Antibody substitutions against a Rhizobiaceae toxin

A tryptophan at the end of a helix is the landmark of this site on a toxin from Rhizobiaceae. The site continues across aromatic and charged helical residues to neighboring strands and loops.

Target sequence: MKTLIFAPKATADIDHIYDYTDETWGYNQAEEYTFGIRDFCRALSLGERSGRKIDQIKRGYRALAYGSHFIVYRETPTTISIIRVLHQRMNIGGHL

Starting antibody Fv: VH: EVTLKESGPALVKPTQTLTLTCTFSGFSLSAKVVLAGWIRQPPGKALEWLANINDSGKKSYNPSLKNRLTISKDTSKNQVVLTMTNMDPVDTATYYCARGQLIPFDVWGQGTMVTVSS VL: DIQMTQSPSSLSASVGDRVTITCLASEDIRSNLAWYQQKPGKAPKLLIYAADELLSGVPSRFSGSGSGTDYTLTISSLQPEDFATYYCQQYLRLPWTFGGGTKVEIK

All structures and binding changes here are computational predictions, not observations. HC and LC mark the antibody's heavy and light chains, each numbered sequentially, and residues without a chain label belong to the target. Each variant is compared with the incumbent, the best design so far.

1. Q: Is HC V33->F / HC I103->P / LC W96->Y bad news for binding? A: Yes, predicted binding suffers, and the start remains the incumbent. Originally, HC V33 rests against W25, LC W96 against Y20, and the HC I103 backbone hydrogen-bonds to Y20. Proline might distort that stretch of CDR-H3, but the variant has no reliable pose, and no substitution can be singled out.

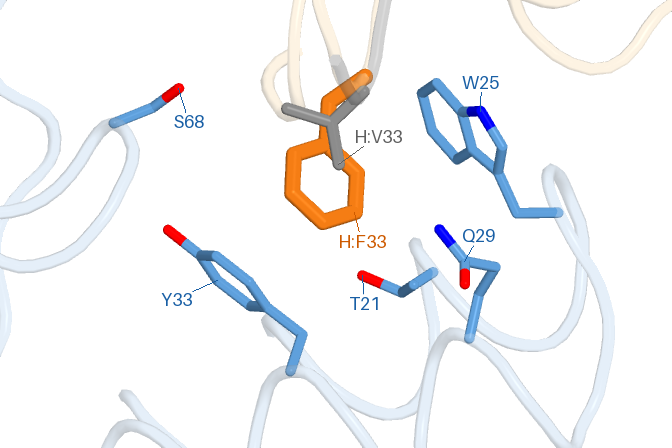
HC V33->F near W25 and Y33, with the old side chain gray, the new one orange and target residues blue. In every panel, a dashed line is a polar contact in that particular model; some don't hold up in repeat predictions, and the text doesn't count them.

2. Q: What does HC V34->L / LC L54->S / LC R93->Y do to the strength of the complex? A: It weakens the modelled complex. In the incumbent, HC V34 grazes W25, LC R93 grazes E23, and the LC L54 backbone hydrogen-bonds to H95. Removing a positive charge near E23 may hurt, though the new contacts are too uncertain to tell.

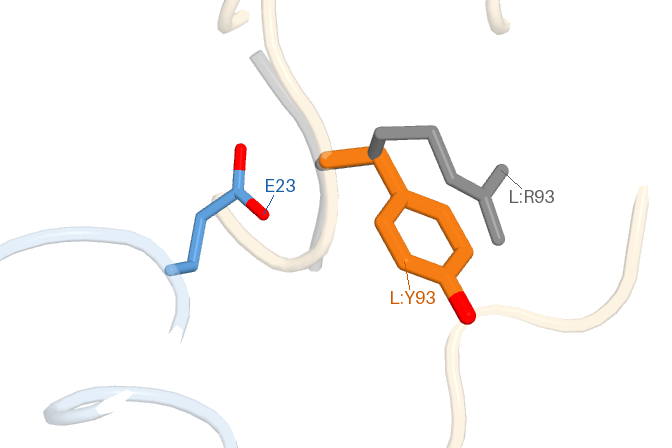
LC R93->Y beside E23, laid onto the incumbent's pose.

3. Q: Would HC D106->W count as affinity-maturing? A: No, it erodes predicted affinity. This CDR-H3 aspartate lies against R89 and forms a salt bridge with it. No dependable pose emerges for the variant, but a bulky, neutral indole cannot replace the charge pairing, which probably explains the decline.

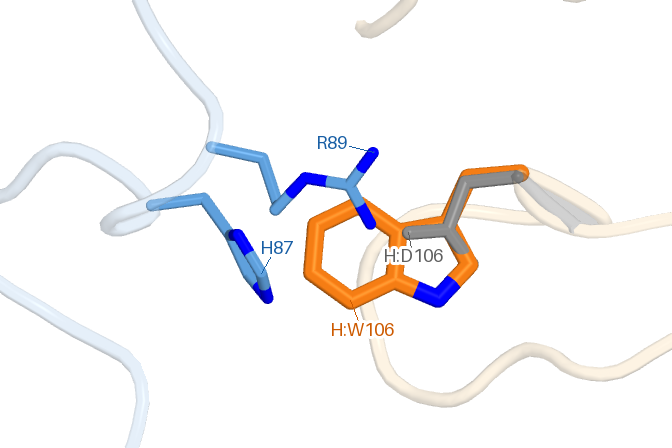
HC D106->W near H87 and R89, laid onto the incumbent's pose.

4. Q: Does HC L102->I / LC E53->D / LC L55->V spell trouble for binding? A: Yes, computed binding drops. HC L102 nestles among T21, W25, Y33 and H69, LC E53 forms a salt bridge with R84, and LC L55 skims the R89 loop. Altered branching or shorter reach could spoil these fits, but the variant's geometry is unresolved.

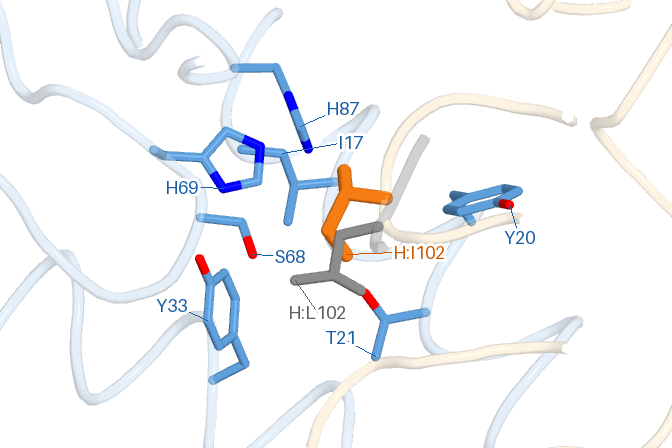
HC L102->I among Y20, T21, Y33 and H69, overlaid on the incumbent's pose.

5. Q: What does LC Y91->F / LC R93->G do to the complex? A: It is predicted to weaken it. In CDR-L3, LC Y91 contacts Y20 and hydrogen-bonds to H16, while LC R93 sits near E23. Phenylalanine lacks the hydroxyl, and glycine removes a charge and adds flexibility. Without a trustworthy pose, either could be responsible.

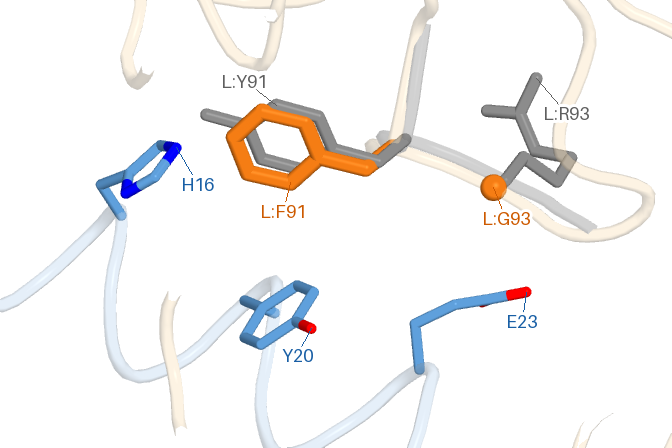
LC Y91->F / LC R93->G with H16, Y20 and E23, overlaid on the incumbent's pose.

6. Q: Would LC S31->D / LC L94->V mature affinity? A: No, modelled affinity falls. LC S31 only brushes H16, whereas LC L94 holds E23 through packing and a backbone hydrogen bond. Valine may be too short, or aspartate unwelcome beside an acidic helix, but the variant cannot be placed reliably.

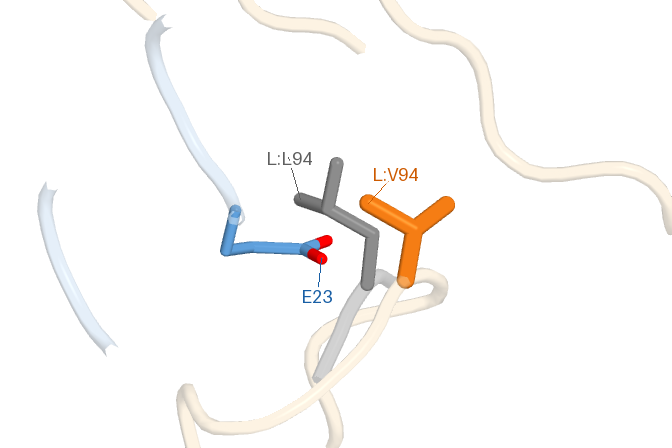
LC L94->V beside E23.

7. Q: Frankly, is HC N54->Y / LC Y91->T bad news? A: Yes, predicted binding suffers, so the start is still the incumbent. HC N54 in CDR-H2 hydrogen-bonds to the T24 backbone and leans on W25, where tyrosine may be too large. Threonine removes the LC Y91 ring that meets H16 and Y20. Both are plausible costs, with no firm pose to check them against.

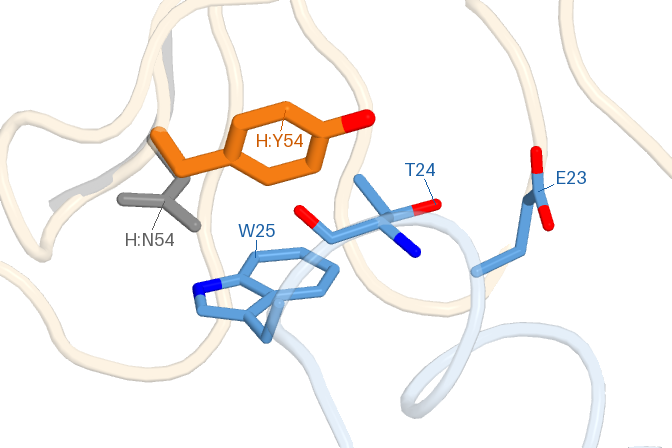
HC N54->Y near E23, T24 and W25, laid onto the incumbent's pose.

8. Q: What does LC L92->R do to the strength of the complex? A: It strengthens the modelled complex, and this variant becomes the incumbent. The leucine hardly reaches E23, and the arginine only skims D19 and E23, but neighboring LC R93 gains a salt bridge with E23. The benefit may come from that indirect effect and from extra positive charge facing an acidic patch.

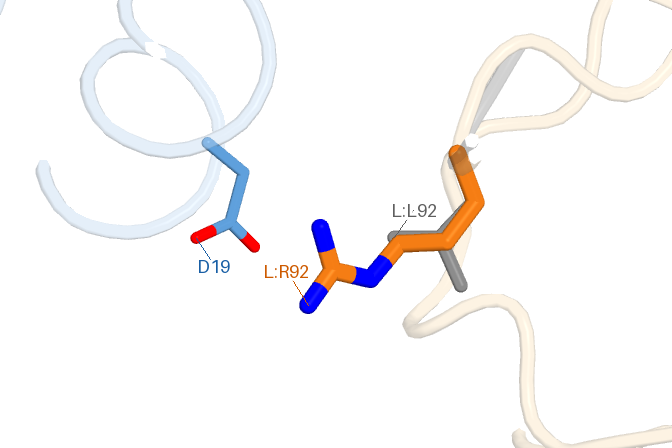
LC L92->R near D19.

9. Q: Would HC V33->F / LC N32->L be considered affinity-maturing? A: Yes, predicted affinity rises greatly, and both substitutions carry forward. In CDR-H1, phenylalanine keeps valine's contact with W25 and also reaches the target's Y33. In CDR-L1, leucine trades a hydrogen bond to H16 for packing against H16 and D19. Elsewhere, LC S56 gains contact with M90 and N91, while LC Y91 loses its hold on H16. Broader nonpolar contact likely helps, but neither substitution is isolated, and the same phenylalanine is present in the weaker variant 1.

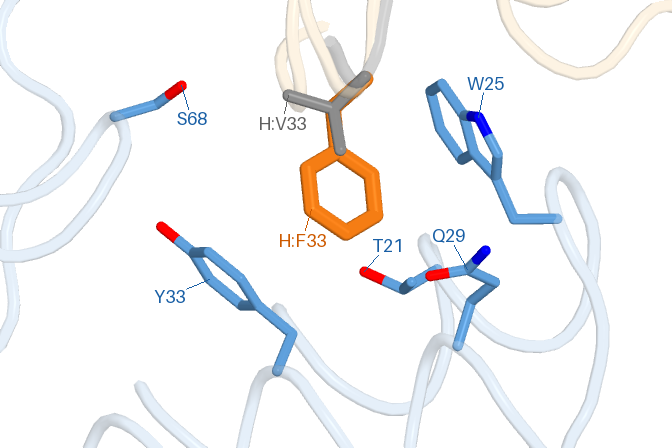
HC V33->F with T21, W25, Q29 and Y33.

10. Q: Is HC K58->S / LC A50->Y / LC L94->T bad news for binding? A: Yes, computed binding declines, and variant 9 stays. Tyrosine makes fuller contact with H16 than alanine does, but serine gives up the faint contacts of HC K58 around T24. Threonine keeps the backbone hydrogen bond to E23 while losing leucine's packing. Together with variant 6, this suggests that short, beta-branched residues suit LC 94 poorly, though neither is tested alone.

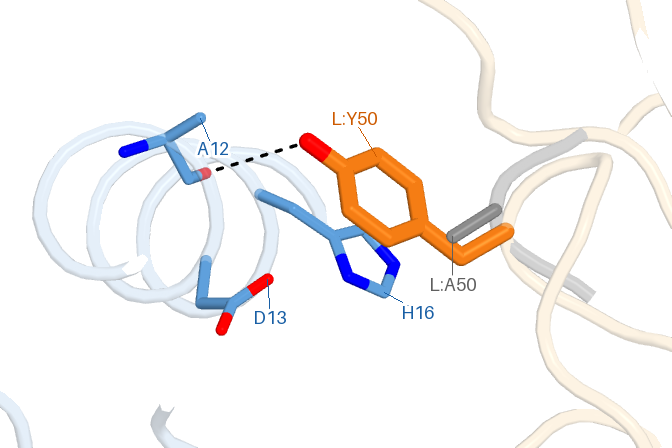
LC A50->Y beside A12, D13 and H16.

11. Q: What does HC V34->N / LC S31->I / LC L54->N do to the complex? A: It is predicted to strengthen it, giving a new incumbent. Isoleucine settles against H16, which serine only brushed, while HC 34 stays marginal to W25. LC 54 loses its backbone hydrogen bond to H95, and LC L32 its packing with D19. The added cover on H16 may outweigh these losses, but the credit belongs to the set.

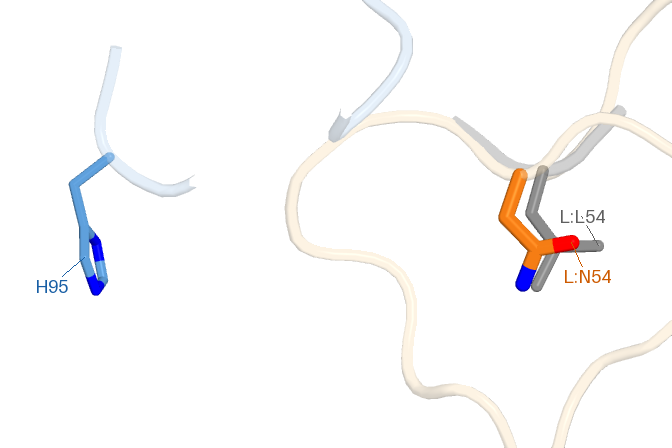
LC L54->N near H95.

12. Q: Would HC K32->H / HC K58->L mature affinity? A: No, it sharply erodes predicted affinity. Histidine loses the hydrogen bond from HC K32 to Q29, and leucine, like the lysine before it, only skims T24 and W25. HC F33 gains packing with T21 and Q29, yet the lost bond and the reduced positive charge near E23 may matter more.

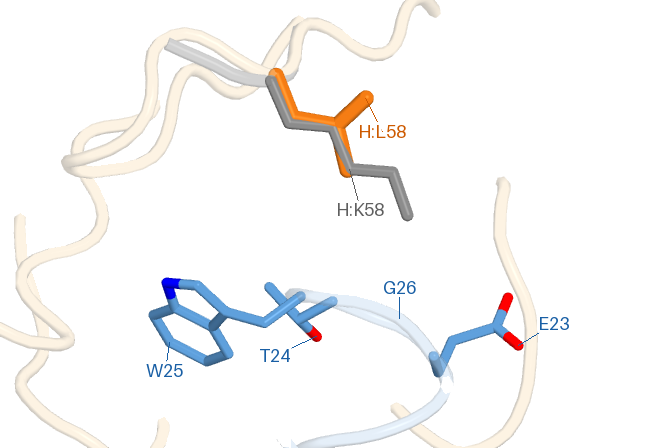
HC K58->L with E23, T24, W25 and G26.

13. Q: Plainly put, is LC L55->A bad news? A: Yes, modelled binding suffers badly. This CDR-L2 leucine presses against R89, which alanine scarcely reaches. HC I103 and HC D106 also lose their packing with R89, and LC Y49 loses its hydrogen bond to the H87 backbone. The leucine appears to brace a patch shared by both antibody chains.

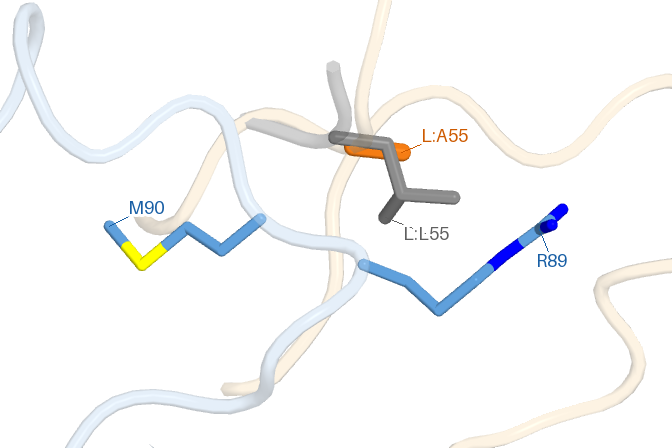
LC L55->A beside R89 and M90.

14. Q: What does HC F33->M / HC L102->R / LC S56->N do to the strength of the complex? A: It greatly weakens the predicted complex. Methionine keeps W25 but exchanges Y33 for Q29, arginine loses leucine's packing with T21 and W25, and LC 56 retains its backbone hydrogen bond with R89. Placing a charge in a largely nonpolar pocket is a likely cost, as is losing the phenyl ring.

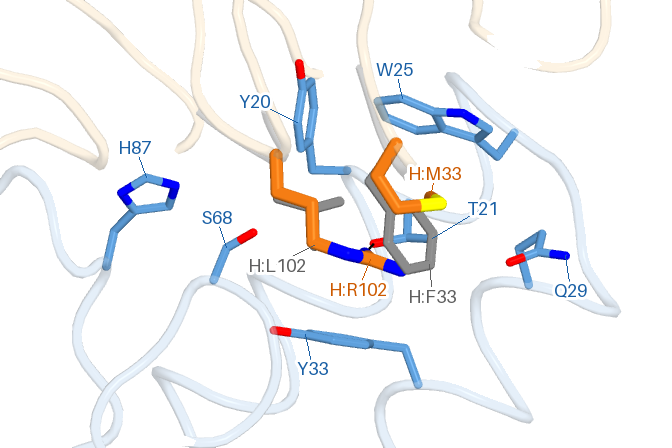
HC L102->R / HC F33->M among T21, W25, Q29 and Y33.

15. Q: Would HC L102->G / LC Y91->H count as affinity-maturing? A: No, computed affinity falls steeply, and the incumbent stands. Glycine forfeits leucine's packing with T21, W25, Y33, S68 and H69, whereas histidine still meets Y20 as tyrosine does. The emptied pocket is the likelier cause, although the pair is not separated.

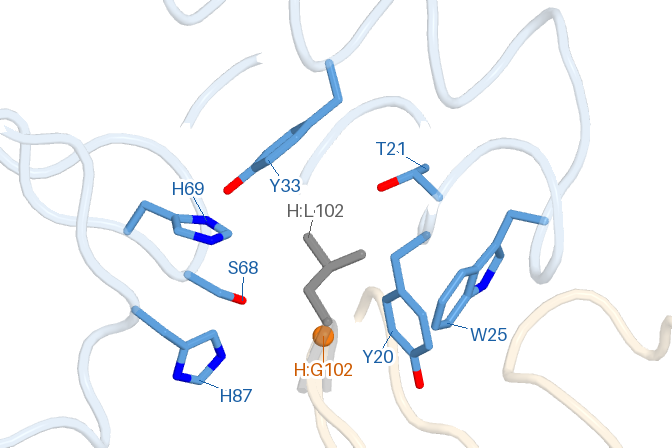
HC L102->G among T21, W25, Y33, S68 and H69.

The best design overall is variant 11, predicted to bind far better than the start. It carries HC V33->F / HC V34->N / LC S31->I / LC N32->L / LC L54->N / LC L92->R.

Final sequence: VH: EVTLKESGPALVKPTQTLTLTCTFSGFSLSAKFNLAGWIRQPPGKALEWLANINDSGKKSYNPSLKNRLTISKDTSKNQVVLTMTNMDPVDTATYYCARGQLIPFDVWGQGTMVTVSS VL: DIQMTQSPSSLSASVGDRVTITCLASEDIRILLAWYQQKPGKAPKLLIYAADENLSGVPSRFSGSGSGTDYTLTISSLQPEDFATYYCQQYRRLPWTFGGGTKVEIK

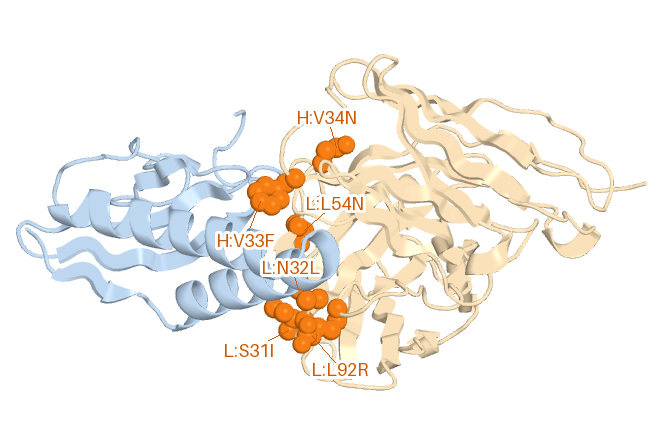
The whole final complex, with the target pale blue, the antibody pale orange and side chains that differ from the start as orange spheres.

Around W25 and Y33, the predictions favor well-fitted hydrophobic side chains: leucine at HC 102 and phenylalanine at HC 33, bordered by hydrogen bonds from HC K32, HC N54 and HC D55. Along the helix, they favor aliphatic residues at LC 31 and LC 32 against H16, aromatics at LC 91 and LC 96 against Y20, and leucine at LC 94 against E23. These preferences rest on modelled contacts and grouped substitutions.

Single substitutions give firmer support for arginine at LC 92, facing D19 and E23 beside LC R93, and for aspartate at HC 106 and leucine at LC 55 around R89. The predictions argue against emptying or charging the pocket that HC 102 fills, removing the salt bridge or packing at R89, and stripping positive charge from the neighborhood of E23.